Target, a putative tail fiber assembly protein or one domain of it: MTFECKNLVYSSQDGTLIDLEVNHPDFGWVPFTASPDDSEEHGRAIYAAAVAGEFGPVAPYDGPSSEEIAAQTARAQRDQLLVELDGYVSNPLRWASLAQEQQGEVAAYRQALLDVPQQAGFPLGIDWPAKPAFLV

Starting binder, an 84-residue minibinder: MIEELAERLARAFLSDENVIEGTIEYLPDEGLYLITFRLKNGLVRVSIAEEVDGELLPGVMLIPAEHLPIIRDEVERFVRRFRR

The two are predicted to dock like this:
Amino acid sequence: MTFECKNLVYSSQDGTLIDLEVNHPDFGWVPFTASPDDSEEHGRAIYAAAVAGEFGPVAPYDGPSSEEIAAQTARAQRDQLLVELDGYVSNPLRWASLAQEQQGEVAAYRQALLDVPQQAGFPLGIDWPAKPAFLV
Amino acid sequence: MIEELAERLARAFLSDENVIEGTIEYLPDEGLYLITFRLKNGLVRVSIAEEVDGELLPGVMLIPAEHLPIIRDEVERFVRRFRR
């Protein structure tokens, strides 16, 4: 089967993925990710042809760096921890059951979570604050 | 029903020895379901179904597993080529 492809762009920083459009006989132009590690022979063949220049130039990767992805991951994890914490403490009976010292520990933990993106090691070396043991 | 489609897709792909796990995510703003399959080679294969009729969008999307946190951005980029 002869493949016609267009609009090629690397979709991974290491160059092992190429997003493109392939002209499918039944569906017309469809989006496709080519990989040299595809389990299917035709996927590996499309990748090889693409890097050989058979479909024109492959645009350079223009997505986020691995550091930017790590930052987005860390912010999502921090936000999930904040949602869990706020869900627990928004119950007035649970909040009232905490001693003044425990309420202070919750406030400190919450602030430490908010401050994660300001750590010197963010996003690659994060010192995650420890959740107080009385929060389950 | 989208649950029935997802179950059929999961059975088809879970019989593939390269698949470690599968998940389903709903994107309400786009009206799409993402059916993802984590593969042994470090890639994730994404099948995209429309909410309305459960119809699979044609095409093959692969991303590195470390890109899962930005899967919504990856899906937007991928389908933009098809819908524009």
């Amino acid at each position: 089967m002869t493949f016609e492809c267009k609009n090629l762009v690397y979709s991974s920083q290491d160059g092992t993925l190429i997003d493109l459009e392939v002209n499918h006989p039944d569906f017309g132009w469809v989006p496709f990710t080519a990989s040299p590690d595809d389990s299917e022979e035709h996927g590996r063949a499309i990748y090889a042809a693409a890097v050989a220049g058979e479909f024109g130039p492959v645009a350079p990767y223009d997505g986020p760096s691995s550091e930017e992805i790590a930052a987005q991951t860390a912010r999502a994890q921090r936000d999930q921890l904040l949602v869990e914490l706020d869900g627990y403490v928004s119950n007035p009976l649970r909040w009232a059951s905490l001693a003044q010292e425990q309420q202070g520990e919750v406030a400190a933990y919450r602030q430490a979570l908010l401050d994660v993106p300001q750590q010197a090691g963010f996003p690659l070396g994060i010192d995650w604050p420890a959740k107080p043991a009385f929060l389950v | 029903m989208i649950e029935e489609l997802a179950e059929r897709l999961a059975r088809a792909f879970l019989s593939d020895e390269n698949v470690i796990e599968g998940t389903i995510e709903y994107l309400p703003d786009e009206g799409l379901y993402l059916i993802t399959f984590r593969l042994k080679n470090g890639l994730v294969r994404v099948s995209i179904a429309e909410e309305v009729d459960g119809e699979l969008l044609p095409g093959v999307m692969l991303i590195p597993a470390e890109h899962l946190p930005i899967i919504r951005d990856e899906v937007e980029r991928f389908v933009r080529r098809f819908r524009r």

The site centred on a target strand that includes V30, P31, F32 and T33. The binder's fourth strand lay alongside, with V60 and L62 making backbone hydrogen bonds to it. From the binder's second helix, F78 and F82 rested on target P31, and R77 formed a salt bridge with target D19. Binder H67, P69 and I70, in a loop, met a target helix bearing I69, Q72 and T73. All structures and effects described here come from computational prediction and may not reflect real binding.

## Design 1: N18S, G59E, R77K

These three changes together scored far below the starting binder, which remained the working design. Binder S18 gained a hydrogen bond to target E40, and E59 lay against target P31. However, the shorter K77 did not keep arginine's salt bridge to target D19, and binder F78 lost its hold on target P31 and F32. Those losses may have outweighed the gains, though no single change can be blamed.

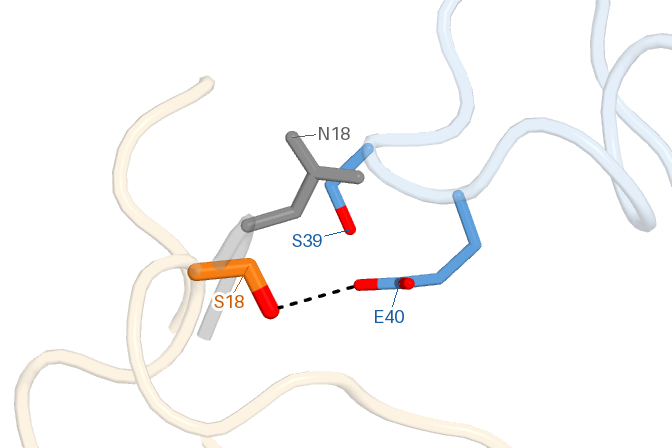
N18S near target S39 and E40, with the old binder laid onto the new pose, the old side chain gray, the new one orange and target residues blue. In every panel, a dashed line is a polar contact in that particular model; the text goes by what most predictions agree on, which may be fewer bonds.

## Design 2: G59I

G59I scored level with the working design and was not kept. Glycine in the binder's fourth strand had only grazed target V30 and P31. Isoleucine settled against P31, and binder R81 gained a salt bridge to target D19. There was evidently room for a side chain here, but little reward for adding this one.

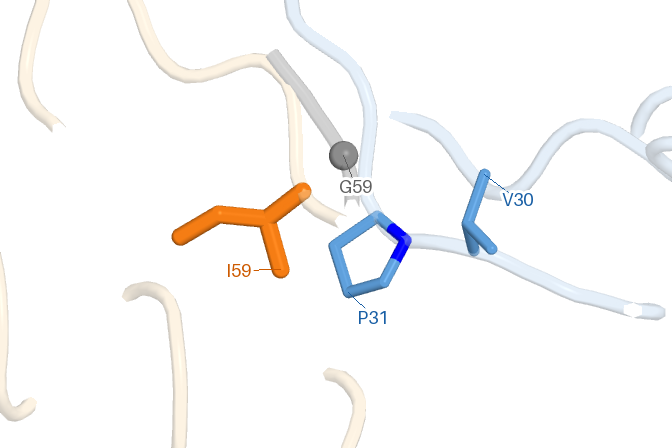
G59I beside target V30 and P31.

## Design 3: H67S

With H67S, the binder was far inferior by the score, and the change was dropped. The histidine, in a binder loop, had rested on target I69; with serine, the complex could not be reliably placed. A ring offers isoleucine a broad face that a small hydroxyl side chain lacks, which may explain the cost.

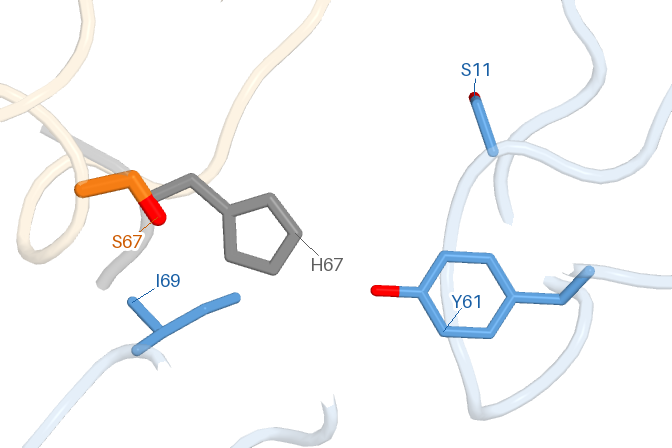
H67S with target S11, Y61 and I69.

## Design 4: V60I, I70V, F82L

This trio scored far below the working design and was discarded. Binder V60 had paired with the target strand and touched its F32, I70 had met target P64, I69 and Q72, and F82 had covered target P31. No dependable arrangement emerged afterwards. Each change preserved hydrophobic character, so shape may have mattered at one or more of these positions.

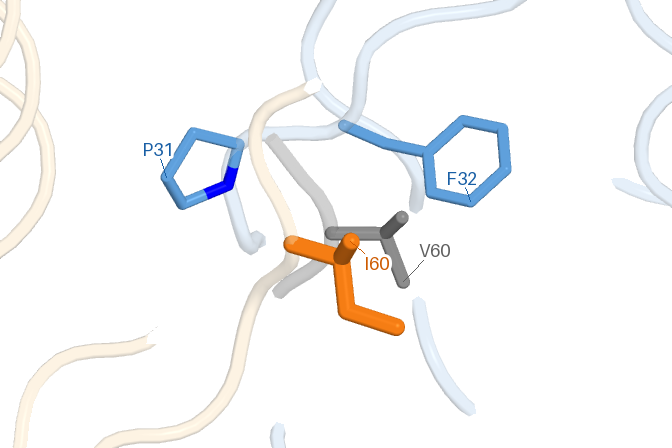
V60I beside target P31 and F32.

## Design 5: P64I

P64I proved much inferior by the score and was rejected. The proline, at the end of the binder's fourth strand, had lain against target L17, whereas the variant's position on the target was uncertain. Isoleucine could also offer a nonpolar contact, so the missing property may have been proline's compact shape or its restraint of the backbone.

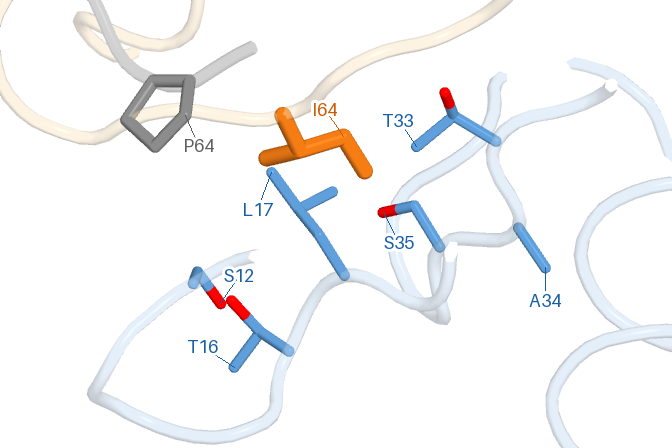
P64I laid onto the earlier design's pose, near target T16, L17 and T33.

## Design 6: F82K

Changing F82 to lysine put the score far below that of the working design, which stood. The phenylalanine, near the end of the binder's second helix, had packed against target P31, and without it no clear binding mode was predicted. Aromatic faces fit well against proline rings, and a flexible, charged lysine was probably a poor substitute.

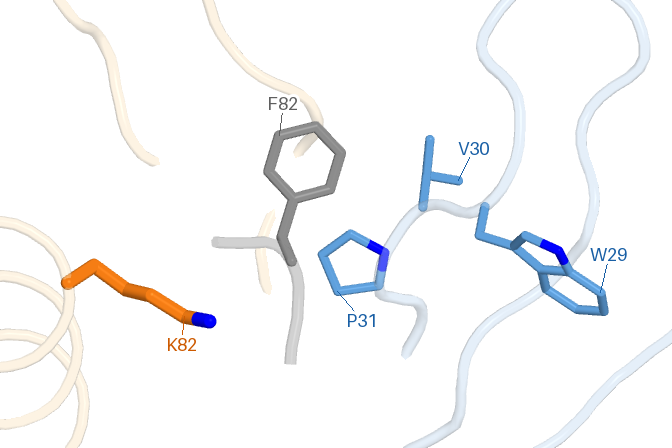
F82K laid onto the earlier design's pose, near target W29, V30 and P31.

## Design 7: P69D, D73A, F78L

The combination was far inferior by the score and was set aside. Binder D69 gave up proline's contact with target T73, while position 73 of the binder had no lasting contact before or after. Binder L78 only brushed target P31, where phenylalanine had spanned D19, P31 and F32. Binder R81 also left target V9. Thinner packing in several places was a plausible cause.

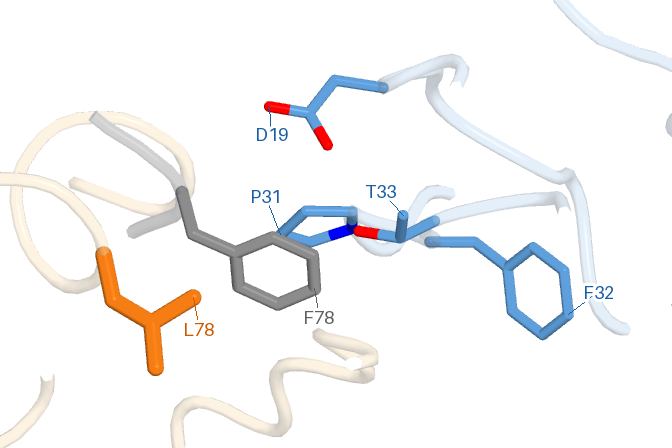
F78L with target D19, P31, F32 and T33.

## Design 8: V60L

V60L scored above the starting binder and became the working design. Like valine, leucine made backbone hydrogen bonds to target P31 and T33 and packed against target F32. The differences lay elsewhere: binder S15 gained hydrogen bonds to target E40, and binder N18 to the backbone of target S39. Leucine may have subtly reseated the binder. Binder P64 also lost contact with target L17, suggesting that this contact alone did not explain the P64I result.

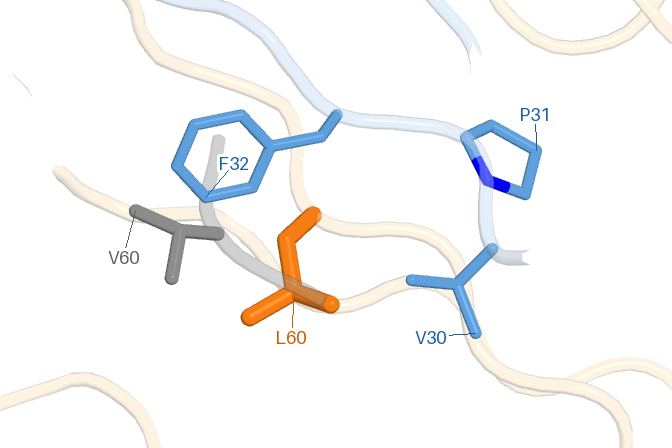
V60L beside target V30, P31 and F32.

## Design 9: I24K, L43Y, M61L

Made together, these changes were superior by the score and joined V60L in the working design. In the binder's third strand, L43 had by now been resting against target D37. Tyrosine kept that contact and added a hydrogen bond, its hydroxyl being a natural partner for an aspartate. Binder position 24 stayed clear of the target, and position 61 still only skimmed target T33. Y43 offered the most visible explanation, but it was not tested alone.

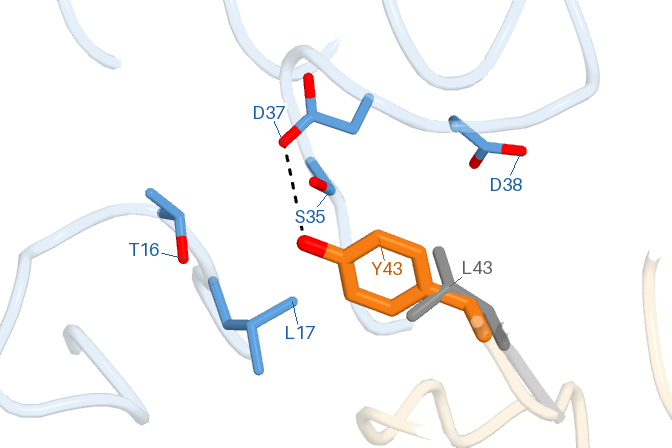
L43Y among target T16, L17, S35, D37 and D38.

## Design 10: F13I, L62H, F78L

This design scored far below the working design and went no further. F13, in the binder's first helix, had packed against target H24 and F32, with binder F78 also touching F32. Binder L62 had lain on target T33 and hydrogen-bonded to it through the backbone. The variant found no convincing placement, perhaps because it removed two rings and introduced a polar side chain around the same target strand.

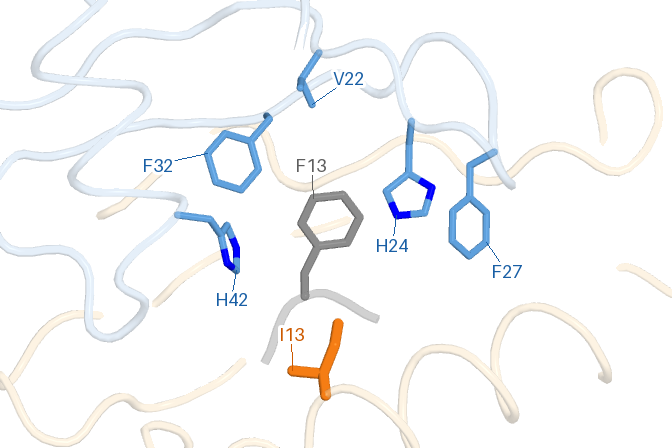
F13I laid onto the earlier design's pose, near target H24, F27, F32 and H42.

## Design 11: L62I, E66P, F82L

The score for this set fell far below that of the working design, so none of it was retained. Binder L62 had sat on target T33, E66 had scarcely reached target T73, and F82 had by now spread across target D19, L20, E21 and P31. The new complex was poorly defined. A smaller side chain at 82, altered branching at 62 or a stiffer loop at 66 could each have contributed.

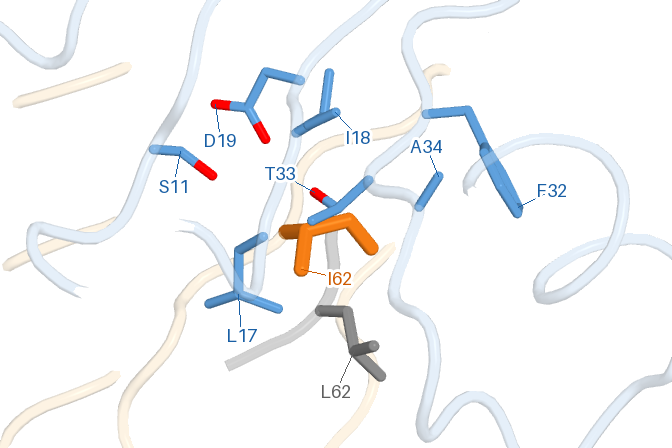
L62I laid onto the earlier design's pose, near target L17, D19, F32 and T33.

## Design 12: R45L, L62W, R81L

These changes were greatly inferior by the score and were abandoned. Binder R45 had touched target F32, hydrogen-bonded to the T33 backbone and formed a salt bridge with D38. Binder R81 had bridged to target D19 and D62. Leucine can make none of those polar side-chain bonds, and tryptophan may have crowded target T33. With no trustworthy pose for the variant, these explanations remained conjecture.

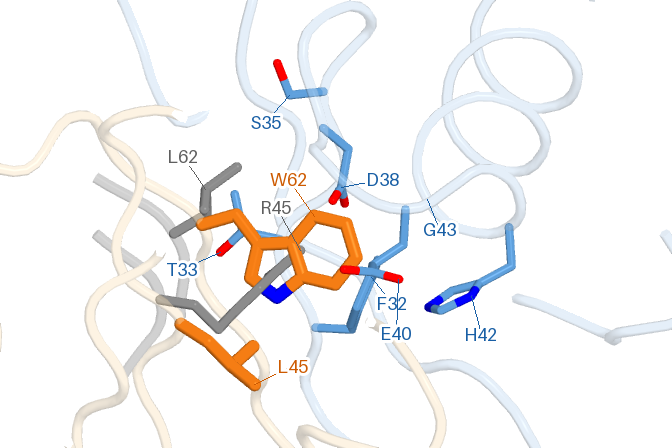
L62W and R45L laid onto the earlier design's pose, near target F32, T33, S35 and D38.

## Design 13: L60V

Returning to valine with L60V left the score essentially unchanged, and leucine was retained. The backbone pairing and contact with target F32 survived. Binder positions 9 and 60 lost touch with target V30, while binder F13, L62 and R77 gained contacts with target F27, L17 and D19, respectively. Leucine's earlier advantage thus seemed to depend on the surrounding sequence.

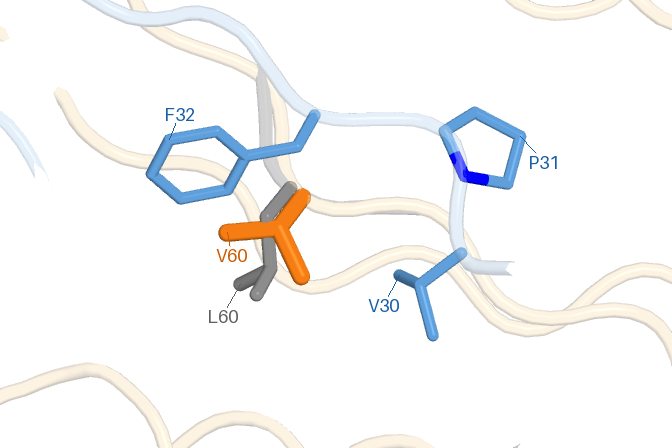
L60V beside target V30, P31 and F32.

## Design 14: Y43R, L60M, R81S

Together these scored far below the working design, which was left as it was. Binder Y43 had bonded to target D37, L60 had covered target V30 and F32, and R81 had engaged target V9, D19 and D62. The prediction no longer settled on a pose. Arginine at 43 might have suited the aspartate in principle, but serine at 81 lacked both the reach and the charge for the old salt bridges.

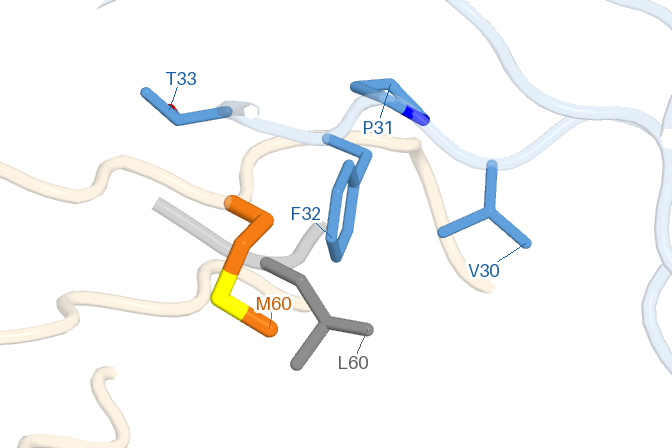
L60M laid onto the earlier design's pose, near target V30, P31, F32 and T33.

## Design 15: R8Y, S15R, F78L

By the score, this variant was far inferior, and it was not pursued. Binder R8 had lain against target F27, S15 had held target E40 through both backbone and side chain, and F78 had covered target D19, P31 and F32. The variant's docking was too uncertain to interpret. F78L had now appeared in three large declines, which made it suspect, although other changes always accompanied it.

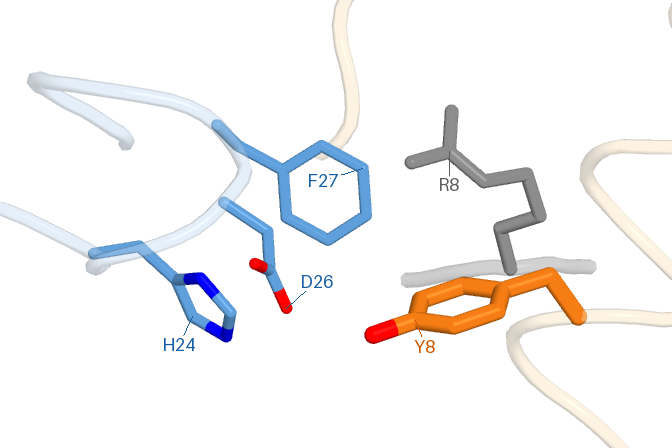
R8Y with target H24, D26 and F27.

## Design 16: L60N

L60N scored on a par with the working design and was not adopted. Asparagine, polar but similar to leucine in outline, preserved the backbone bonds to target P31 and T33 and still touched target F32. It gave up target V30, which binder F13 picked up. Strand pairing therefore appeared to matter more here than a hydrophobic side chain.

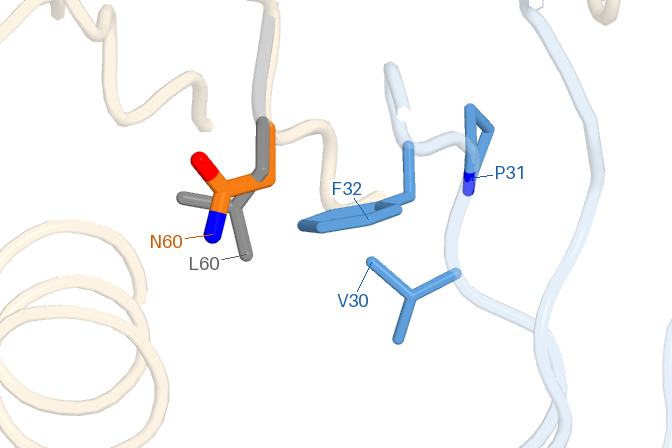
L60N beside target V30, P31 and F32.

## Design 17: L9V, F13L, L60Y

This combination scored well below the working design, a large drop, and was declined. Binder Y60 kept the strand pairing and added hydrogen bonds to target D38 and H42, but the pose shifted. The smaller binder residues V9 and L13 no longer held the target, and binder L5, R8 and A12 all left target F27. The new polar bonds apparently could not make up for the first helix's lost packing.

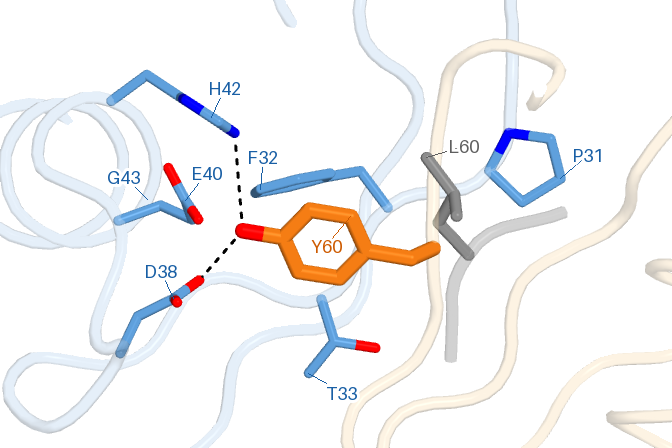
L60Y with target P31, F32, T33, D38 and H42.

## Design 18: F13Y, P69L, I70Q

The three changes were far inferior by the score and were not carried forward. Binder Y13 touched target F32 and H42 but lost phenylalanine's contact with H24 and its backbone bond to H42. Binder L69 reached only target A76, where proline had also covered T73 and Q77. Binder Q70 stayed on target Q72 and added a hydrogen bond to T73, while binder Y43 lost its bond to target D37. The decline may have reflected several small losses of fit.

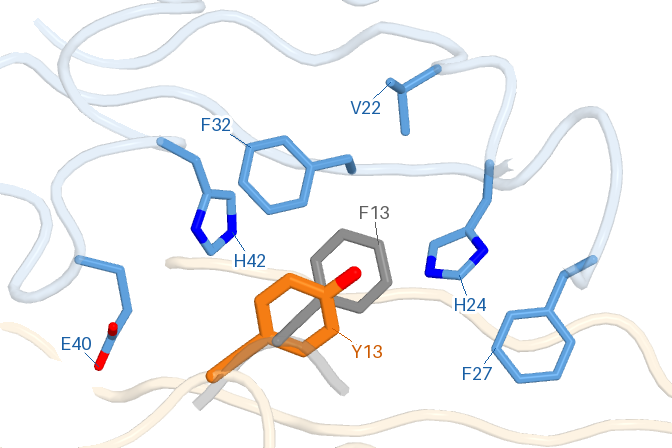
F13Y with target H24, F27, F32 and H42.

## What the predictions favored

The best binder was design 9, carrying I24K, L43Y, V60L and M61L. It scored far above the start, and its interface was predicted with confidence.

Final sequence: MIEELAERLARAFLSDENVIEGTKEYLPDEGLYLITFRLKNGYVRVSIAEEVDGELLPGLLLIPAEHLPIIRDEVERFVRRFRR

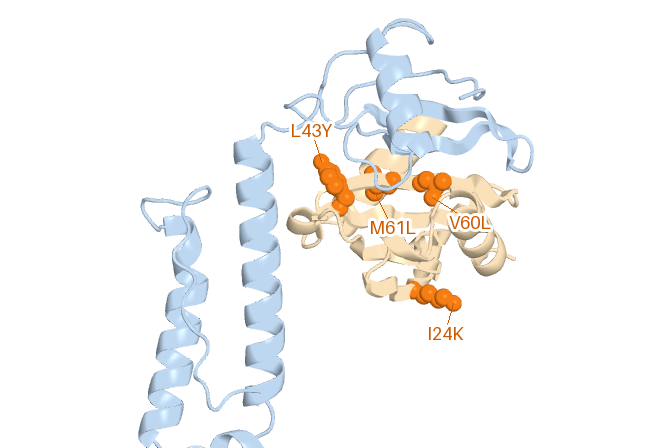
The whole final complex, with the target pale blue, the binder pale orange and side chains that differ from the start as orange spheres.

The predictions favored a binder strand paired with target P31 and T33 through the backbone of positions 60 and 62. Leucine, valine and asparagine all served at 60, while leucine was the only residue supported at 62. Around this pairing they favored aromatic rings, with binder F13 on target H24 and F32, and binder F78 and F82 around target P31. The first helix also covered target F27 with L5, R8, L9 and A12.

At the acidic margins, the favored binder offered hydrogen bond donors and positive charges: S15 and N18 for target E40, Y43 for target D37, R45 for target D38, and R81 for target D19 and D62. Its H67, P69 and I70 supplied packing against the target helix.

The clearest changes to avoid were H67S, P64I and F82K, each heavily penalized on its own. The predictions also disfavored designs that shrank the phenylalanines or removed the salt-bridging arginines, although that evidence came from combined changes. An extra hydrogen bond was not enough when the surrounding packing was lost.